Tuning an antibody Fv against a DUF2087 protein

The surface this antibody Fv covers on the DUF2087 domain-containing protein from Sphingomonadaceae is mostly helical, with a hydrophobic patch, several glutamates and, at one edge, the C-terminal residues. All structures and binding effects described here come from computation, and none is measured in a laboratory.

Target: MYADELQQELLALDTVLQDREVNRNERATILIAECLGSGPMPGPEIIDRLHQLGFNRRHVGIRLERDRGGPWRRTDDGHYQLNP

Starting Fv: VH: EVQLVESGGGLVQPGGSLRLSCAASGLTFHSHYMSWVRQAPGKGLEWVSVFIVLDFTLNADSVKGRFTISRDNSKNTLYLQMNSLRAEDTAVYYCARRSRSRTFDVWGQGTTVTVSS VL: DIQMTQSPSSLSASVGDRVTITCRASQSSNIPANWYQQKPGKAPKLLIYANSNLQSGVPSRFSGSGSGTDFTLTISSLQPEDFAIYYCQESHDPNFPVTFGPGTKVDIK

Co-folded model of the target and the binder:
Amino acid sequence: MYADELQQELLALDTVLQDREVNRNERATILIAECLGSGPMPGPEIIDRLHQLGFNRRHVGIRLERDRGGPWRRTDDGHYQLNP
Amino acid sequence: EVQLVESGGGLVQPGGSLRLSCAASGLTFHSHYMSWVRQAPGKGLEWVSVFIVLDFTLNADSVKGRFTISRDNSKNTLYLQMNSLRAEDTAVYYCARRSRSRTFDVWGQGTTVTVSS
Amino acid sequence: DIQMTQSPSSLSASVGDRVTITCRASQSSNIPANWYQQKPGKAPKLLIYANSNLQSGVPSRFSGSGSGTDFTLTISSLQPEDFAIYYCQESHDPNFPVTFGPGTKVDIK
């Protein structure tokens, strides 16, 4: 599915997070923020990228909404964007 | 143009503390891993610490528990808090931008830390 | 932990010489290597990234190659401004920390 440079960095980062025994919810939050590091991204793309790493799709969707207003926000077109 | 300017170096006694600053211009911290790399006199380059995203950071084993990297996005400034300093921490400290391709493509000019009695 | 070695540790060469510097990682991987130049009193400068890609503004006399654990930097015709210390850099995938080689000093003969 995804095999681009971002996906390679997400896999590398998640391996470090697992080695550091970071819990699953925090891993998801960090990896979502990493997806948004280069600019806004549609929700479905974020979900697919994390699913490819082994996360449950609904779990990722819940994290996206639960952390909204903290590290990121959602725009009208369904993209998410890091807060300043 | 992207620029990184370090400050805060100086002479400090062993066991002391020092905070380094790295003011960035022409970039946002969100898109890159901001790092500290040091170089002891006459020696090679040693990675020290990296700020990845949100509050997630990594430190080299040699400084773990003593150094803390942080950033202030409103000031576009990266920090390195150095505690319990030792003589072997004596070095020029560089702020560097690490790209996702694991390259350090932008470097500051460095700030010198000397730990001596 | 990845250990990096560089060979030679130093060399003396004349302007116009072809110079080759090697770097070896302690573990076999497909992780690319980067190369940096550092002149006295200056910060390192990126020359080559991902084994063989020339960074913008770097003269074409610099080239890089490598695979597995062995990486090379070549200067096809040494110029006066090329006398410096050269560092390779590799991070073991999927890790953070980043590992630098110990450096190769290129001096005027």

Numbering is sequential along each chain. Initially, heavy-chain CDR-H2 covers the hydrophobic patch around target L13, V16 and I30, while CDR-H3 pairs arginines with target E9 and E34. Each mutant is built on, and compared with, the best design so far.

1. Heavy-chain S31I, L54V and R100V are predicted to impair binding severely. No reliable pose emerges, so the new contacts are unknown. Valine cannot reproduce R100's salt bridge to target E34 or its hydrogen bond to S38, which may contribute.

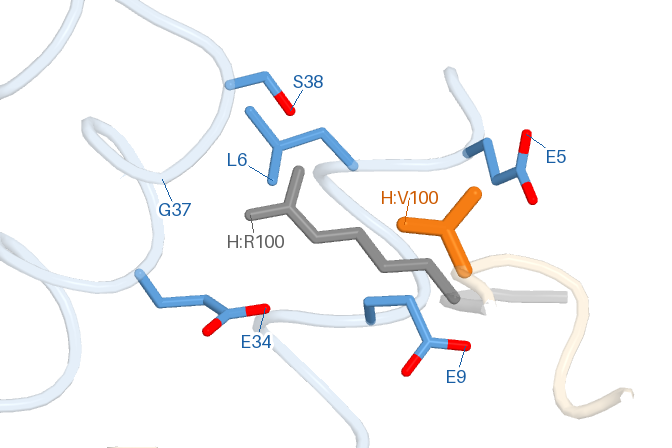
Heavy-chain R100V overlaid on the earlier pose, with the old side chain gray, the new one orange and target residues, including E34 and S38, blue. The close-ups each come from a single predicted structure, whose polar contacts are dashed; only those that persist from model to model count as bonds in the text.

2. Heavy-chain L54G and F56L with light-chain P94Q are predicted to be very damaging, and the Fv cannot be placed with confidence. L54 originally rests on target T29 and A33, and F56 on L13, V16, L17 and I30. Shrinking both probably leaves that patch poorly covered.

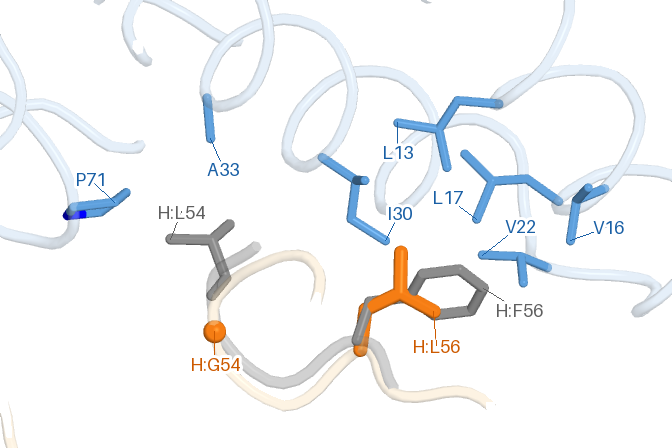
Heavy-chain F56L and L54G on the earlier pose, near target L13, I30 and A33.

3. Combining heavy-chain F56M and L58W with light-chain P94E is predicted to impair binding sharply. The pose is uncertain. Losing the F56 ring, adding bulk beside target V16 and bringing a charge toward target T15 are all possible causes.

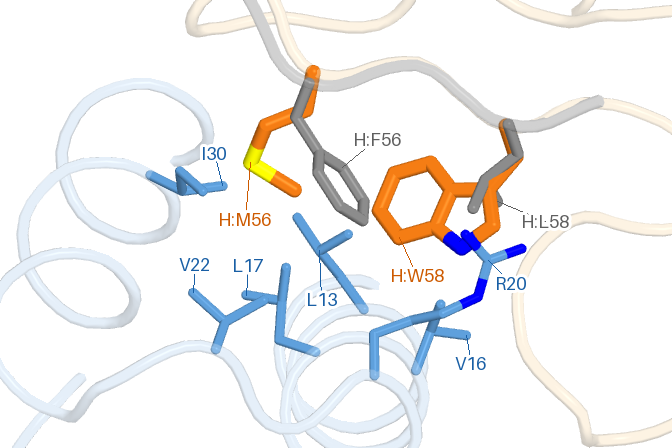
Heavy-chain F56M and L58W on the earlier pose, near target V16, L17 and R20.

4. Heavy-chain H30A and L54M plus light-chain P94L are predicted to be damaging. Alanine gives up histidine's packing against target L82 and P84, and the new leucine only grazes target T15 and V16. Methionine keeps target T29 and A33 and adds P71, so the other replacements look more responsible.

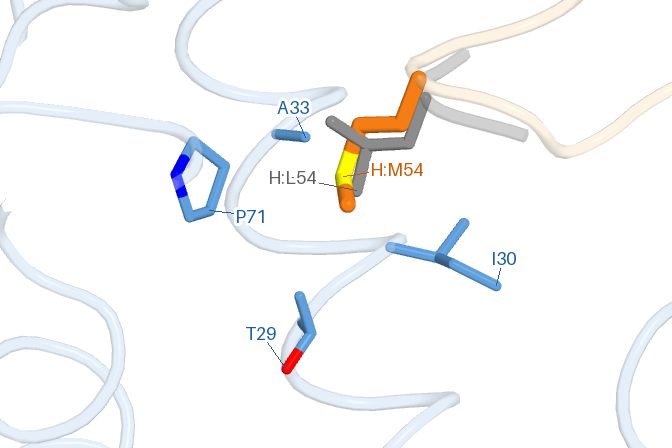
Heavy-chain L54M beside target T29, A33 and P71.

5. Heavy-chain H30Y, S31L and S99T are predicted to improve binding, and all are carried forward. Tyrosine spans target L82, N83 and P84, while leucine reaches L82 as the backbone hydrogen bond to target G37 disappears. Heavy-chain position 99 has no persistent contact either way, so fuller coverage of the target's C-terminus is the likely benefit.

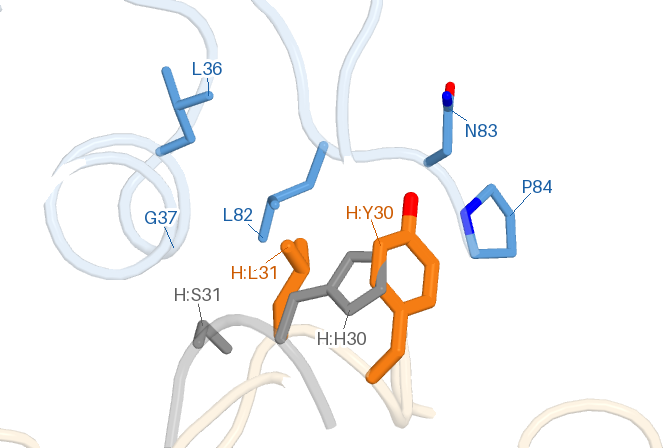
Heavy-chain H30Y and S31L with target G37, L82, N83 and P84.

6. Heavy-chain Y30T and L58E with light-chain D93E are predicted to be strongly damaging. Threonine loses the C-terminal packing, and heavy-chain I52 leaves target L13. E58 trades packing on target V16 for a salt bridge to R20, apparently too little compensation. Light-chain E93 makes no lasting contact.

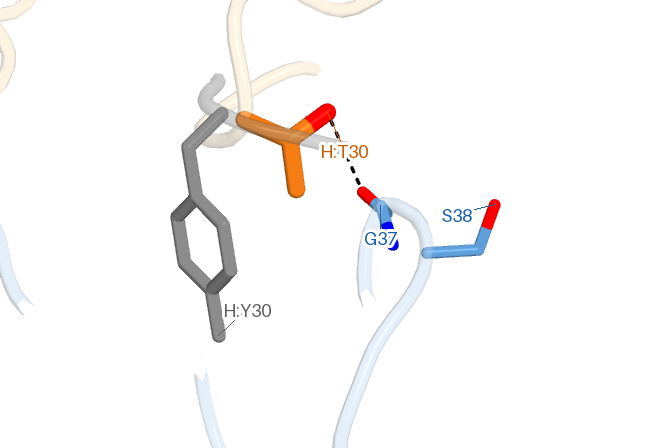
Heavy-chain Y30T near target G37 and S38, with the old binder overlaid on the new pose.

7. Together, heavy-chain Y30I, V53N and R100K are predicted to impair binding. Isoleucine retains only target L82, and heavy-chain F56 loses target V16. Lysine preserves the salt bridge to target E34, and asparagine hydrogen-bonds to E34 and the I30 backbone, but the lost packing seems to matter more.

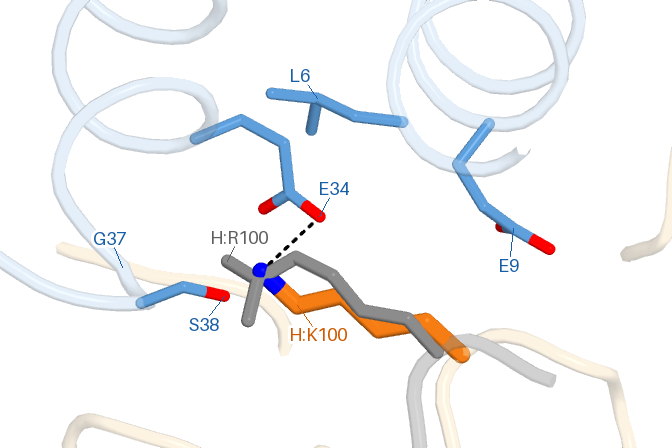
Heavy-chain R100K with target E9 and E34.

8. Heavy-chain R100Y and S101K plus light-chain F96W are predicted to impair binding greatly. Without a dependable pose, the cause stays open. Tyrosine removes the charge paired with target E34, lysine may disrupt hydrogen bonding to target E5, and tryptophan may crowd target A12, L13 and V16.

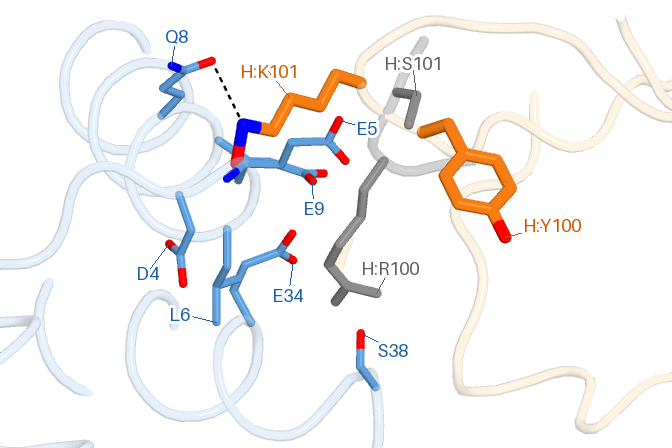
Heavy-chain R100Y and S101K near target E5, E9 and E34.

9. Heavy-chain V53R and R102Q with light-chain P32R are predicted to be advantageous, and all are kept. R53 still lies against target A33 and adds a salt bridge to E34. Q102 drops the bridge to target E9, but heavy-chain R100 takes it over. Light-chain R32 has no stable contact here, so better charge pairing by the heavy chain is a plausible explanation.

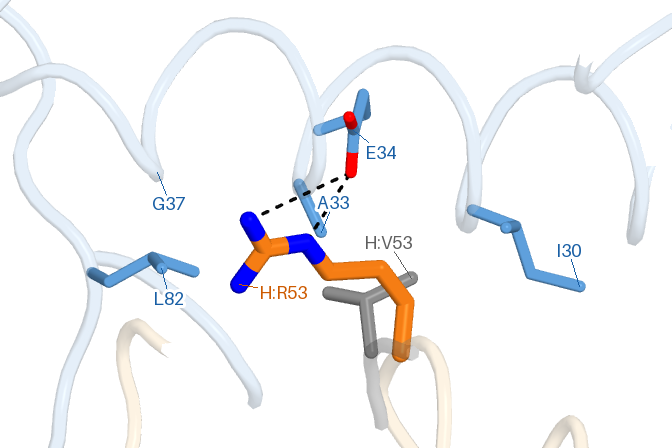
Heavy-chain V53R beside target A33 and E34.

10. Heavy-chain L31I, Y33M and F56V are predicted to be highly damaging, with no trustworthy pose. Methionine cannot supply tyrosine's hydrogen bond to target E34, and valine is probably too small for the broad patch that F56 covers.

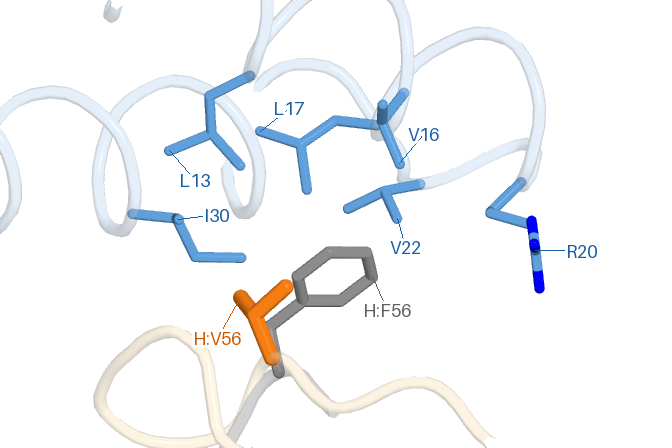
Heavy-chain F56V on the earlier pose, among target L13, V16, L17 and I30.

11. Heavy-chain F29L and Y33K plus light-chain P94N are predicted to be tolerated, leaving binding about level, and are not kept. Lysine swaps a hydrogen bond to target E34 for salt bridges to E9 and E34. Asparagine exchanges packing on target A12 and T15 for hydrogen bonds to E5 and Q8. Heavy-chain L29 makes no consistent contact. Gains and losses may cancel.

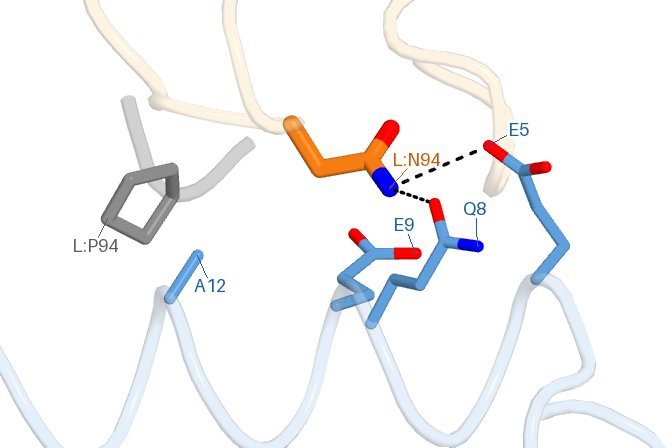
Light-chain P94N near target E5, Q8 and A12, with the old binder overlaid on the new pose.

12. Heavy-chain Y30L, Y33L and L58G are predicted to impair binding badly. The new arrangement is unresolved, but the replacements remove the ring on the target's C-terminus, the hydrogen bond to target E34 and the side chain against target R20. Any of these could matter.

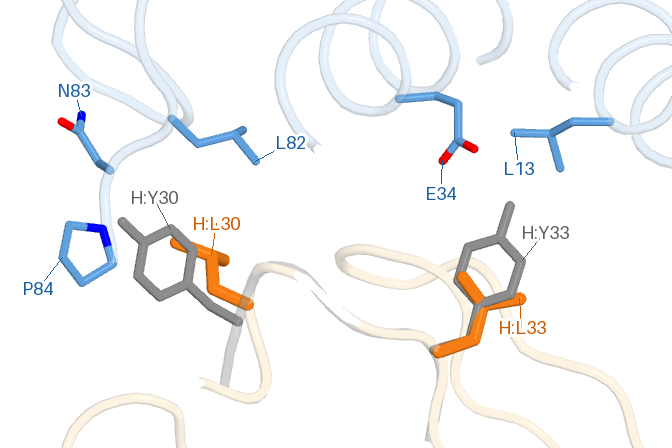
Heavy-chain Y30L and Y33L on the earlier pose, near target E34, L82 and P84.

13. Heavy-chain Y33K and R100L with light-chain P97Q are predicted to improve binding, and all join the best design so far. K33 bridges target E9 and E34, while L100 gives up arginine's polar bonds and nestles against target E5, L6 and E9. Q97 has no regular contact. Since Y33K also appears in the neutral mutant 11, the combination may be what helps: lysine handles the charges, freeing position 100 for packing.

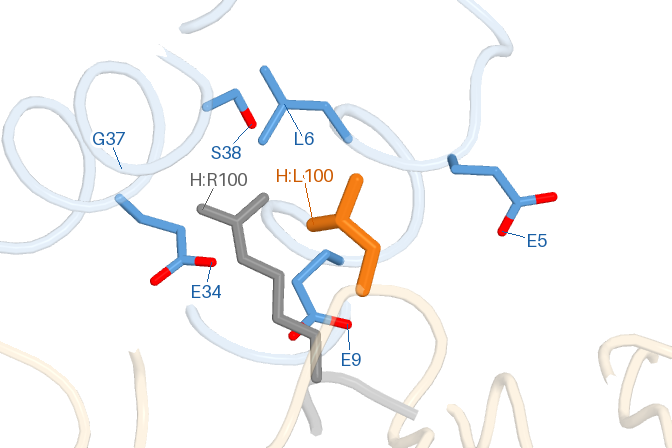
Heavy-chain R100L with target E5, L6, E9 and E34.

14. Heavy-chain R53Y and L54I plus light-chain H92Y are predicted to be damaging. Y53 reaches target G37 and L82 but forfeits the E34 salt bridge. I54 loses target I30, and Y92 loses the hydrogen bond to target E5. The added aromatic packing apparently cannot repay these losses.

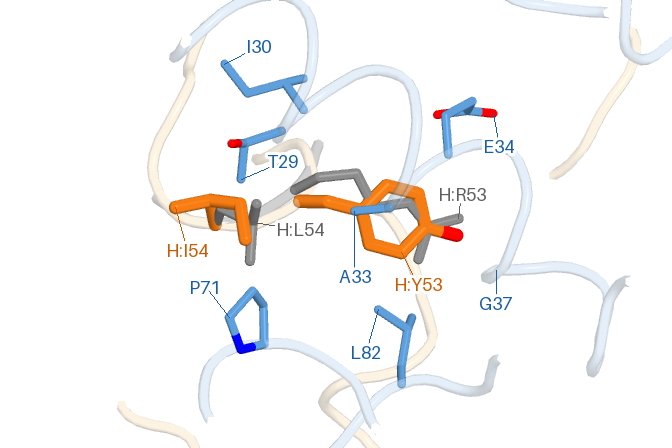
Heavy-chain R53Y and L54I near target I30, A33, E34 and L82.

15. Heavy-chain L31F and F56L with light-chain R32K are predicted to impair binding severely. L56 touches target L17 and R20 but abandons L13, V16 and I30, and heavy-chain L54 leaves target T29 and A33. K32 lacks the bonds that arginine now makes to target E5 and Q8. F31 keeps target L82, making it the least likely culprit.

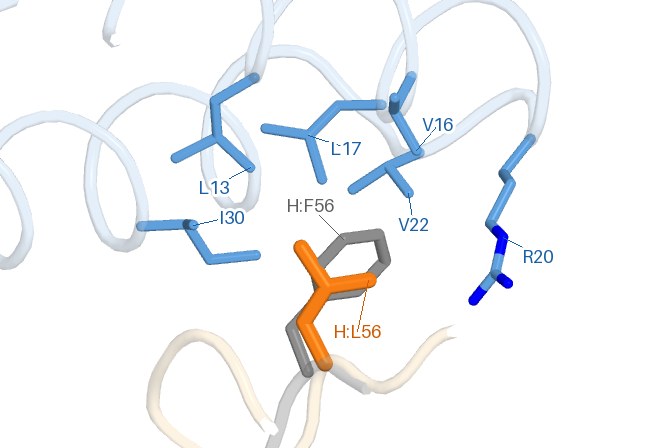
Heavy-chain F56L among target L13, V16, L17, R20 and I30.

16. Heavy-chain Y30F, K33P and T57I are predicted to be very damaging. Phenylalanine preserves the C-terminal contacts, and the I57 backbone hydrogen-bonds to target R20. Suspicion falls on proline, which erases the salt bridges to target E9 and E34 and may strain the loop.

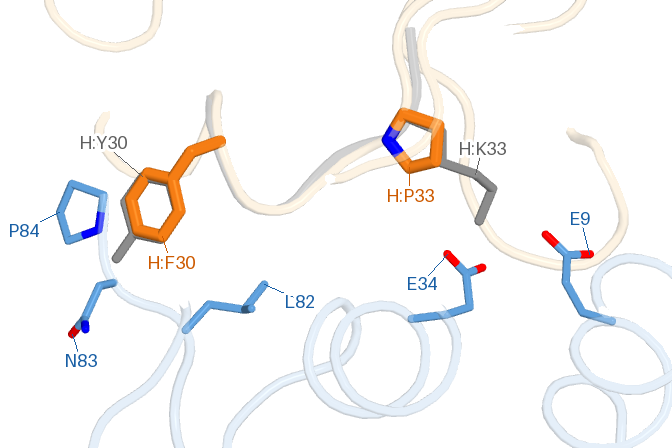
Heavy-chain Y30F and K33P with target E9, E34, L82 and P84.

17. Heavy-chain K33P, R53T and L100R are predicted to impair binding greatly. The restored arginine bonds to target E34 and S38, but P33 and T53 lose their salt bridges, and hydrogen bonds to target E5 disappear elsewhere. Arginine at position 100 seems unable to replace that network.

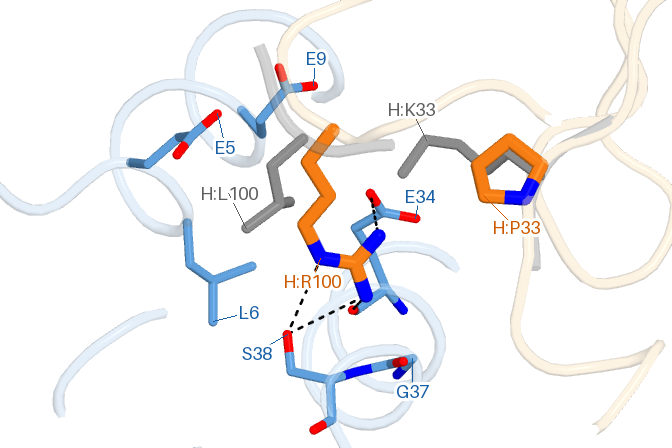
Heavy-chain L100R and K33P near target E9, E34 and S38.

The best design overall is mutant 13, predicted to bind far better than the start, with a confidently modelled interface. It carries heavy-chain H30Y, S31L, Y33K, V53R, S99T, R100L and R102Q, and light-chain P32R and P97Q.

Final Fv: VH: EVQLVESGGGLVQPGGSLRLSCAASGLTFYLHKMSWVRQAPGKGLEWVSVFIRLDFTLNADSVKGRFTISRDNSKNTLYLQMNSLRAEDTAVYYCARRTLSQTFDVWGQGTTVTVSS VL: DIQMTQSPSSLSASVGDRVTITCRASQSSNIRANWYQQKPGKAPKLLIYANSNLQSGVPSRFSGSGSGTDFTLTISSLQPEDFAIYYCQESHDPNFQVTFGPGTKVDIK

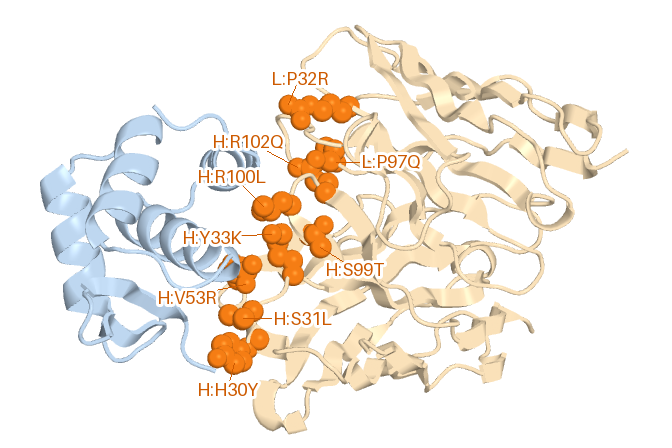
The final complex, with the target pale blue, the binder pale orange and side chains that differ from the start as orange spheres.

So what does this target want? Replacements always come in groups, so individual preferences are inferences. On the hydrophobic patch, the predictions favor aromatic heavy-chain F56 and light-chain F96, supported by aliphatic heavy-chain I52, L54 and L58. At the target's C-terminus, they favor a ring such as heavy-chain Y30, with L31 beside it.

For the glutamates, they favor well-placed positive charges: heavy-chain K33 between target E9 and E34, heavy-chain R53 at E34 and light-chain R32 at E5. Heavy-chain S101 and light-chain H92 add hydrogen bonds to target E5, and with K33 present, heavy-chain position 100 can pack as leucine. The predictions argue against replacing heavy-chain F56, removing the ring at 30, putting proline at 33 or leaving target E34 without a positive partner.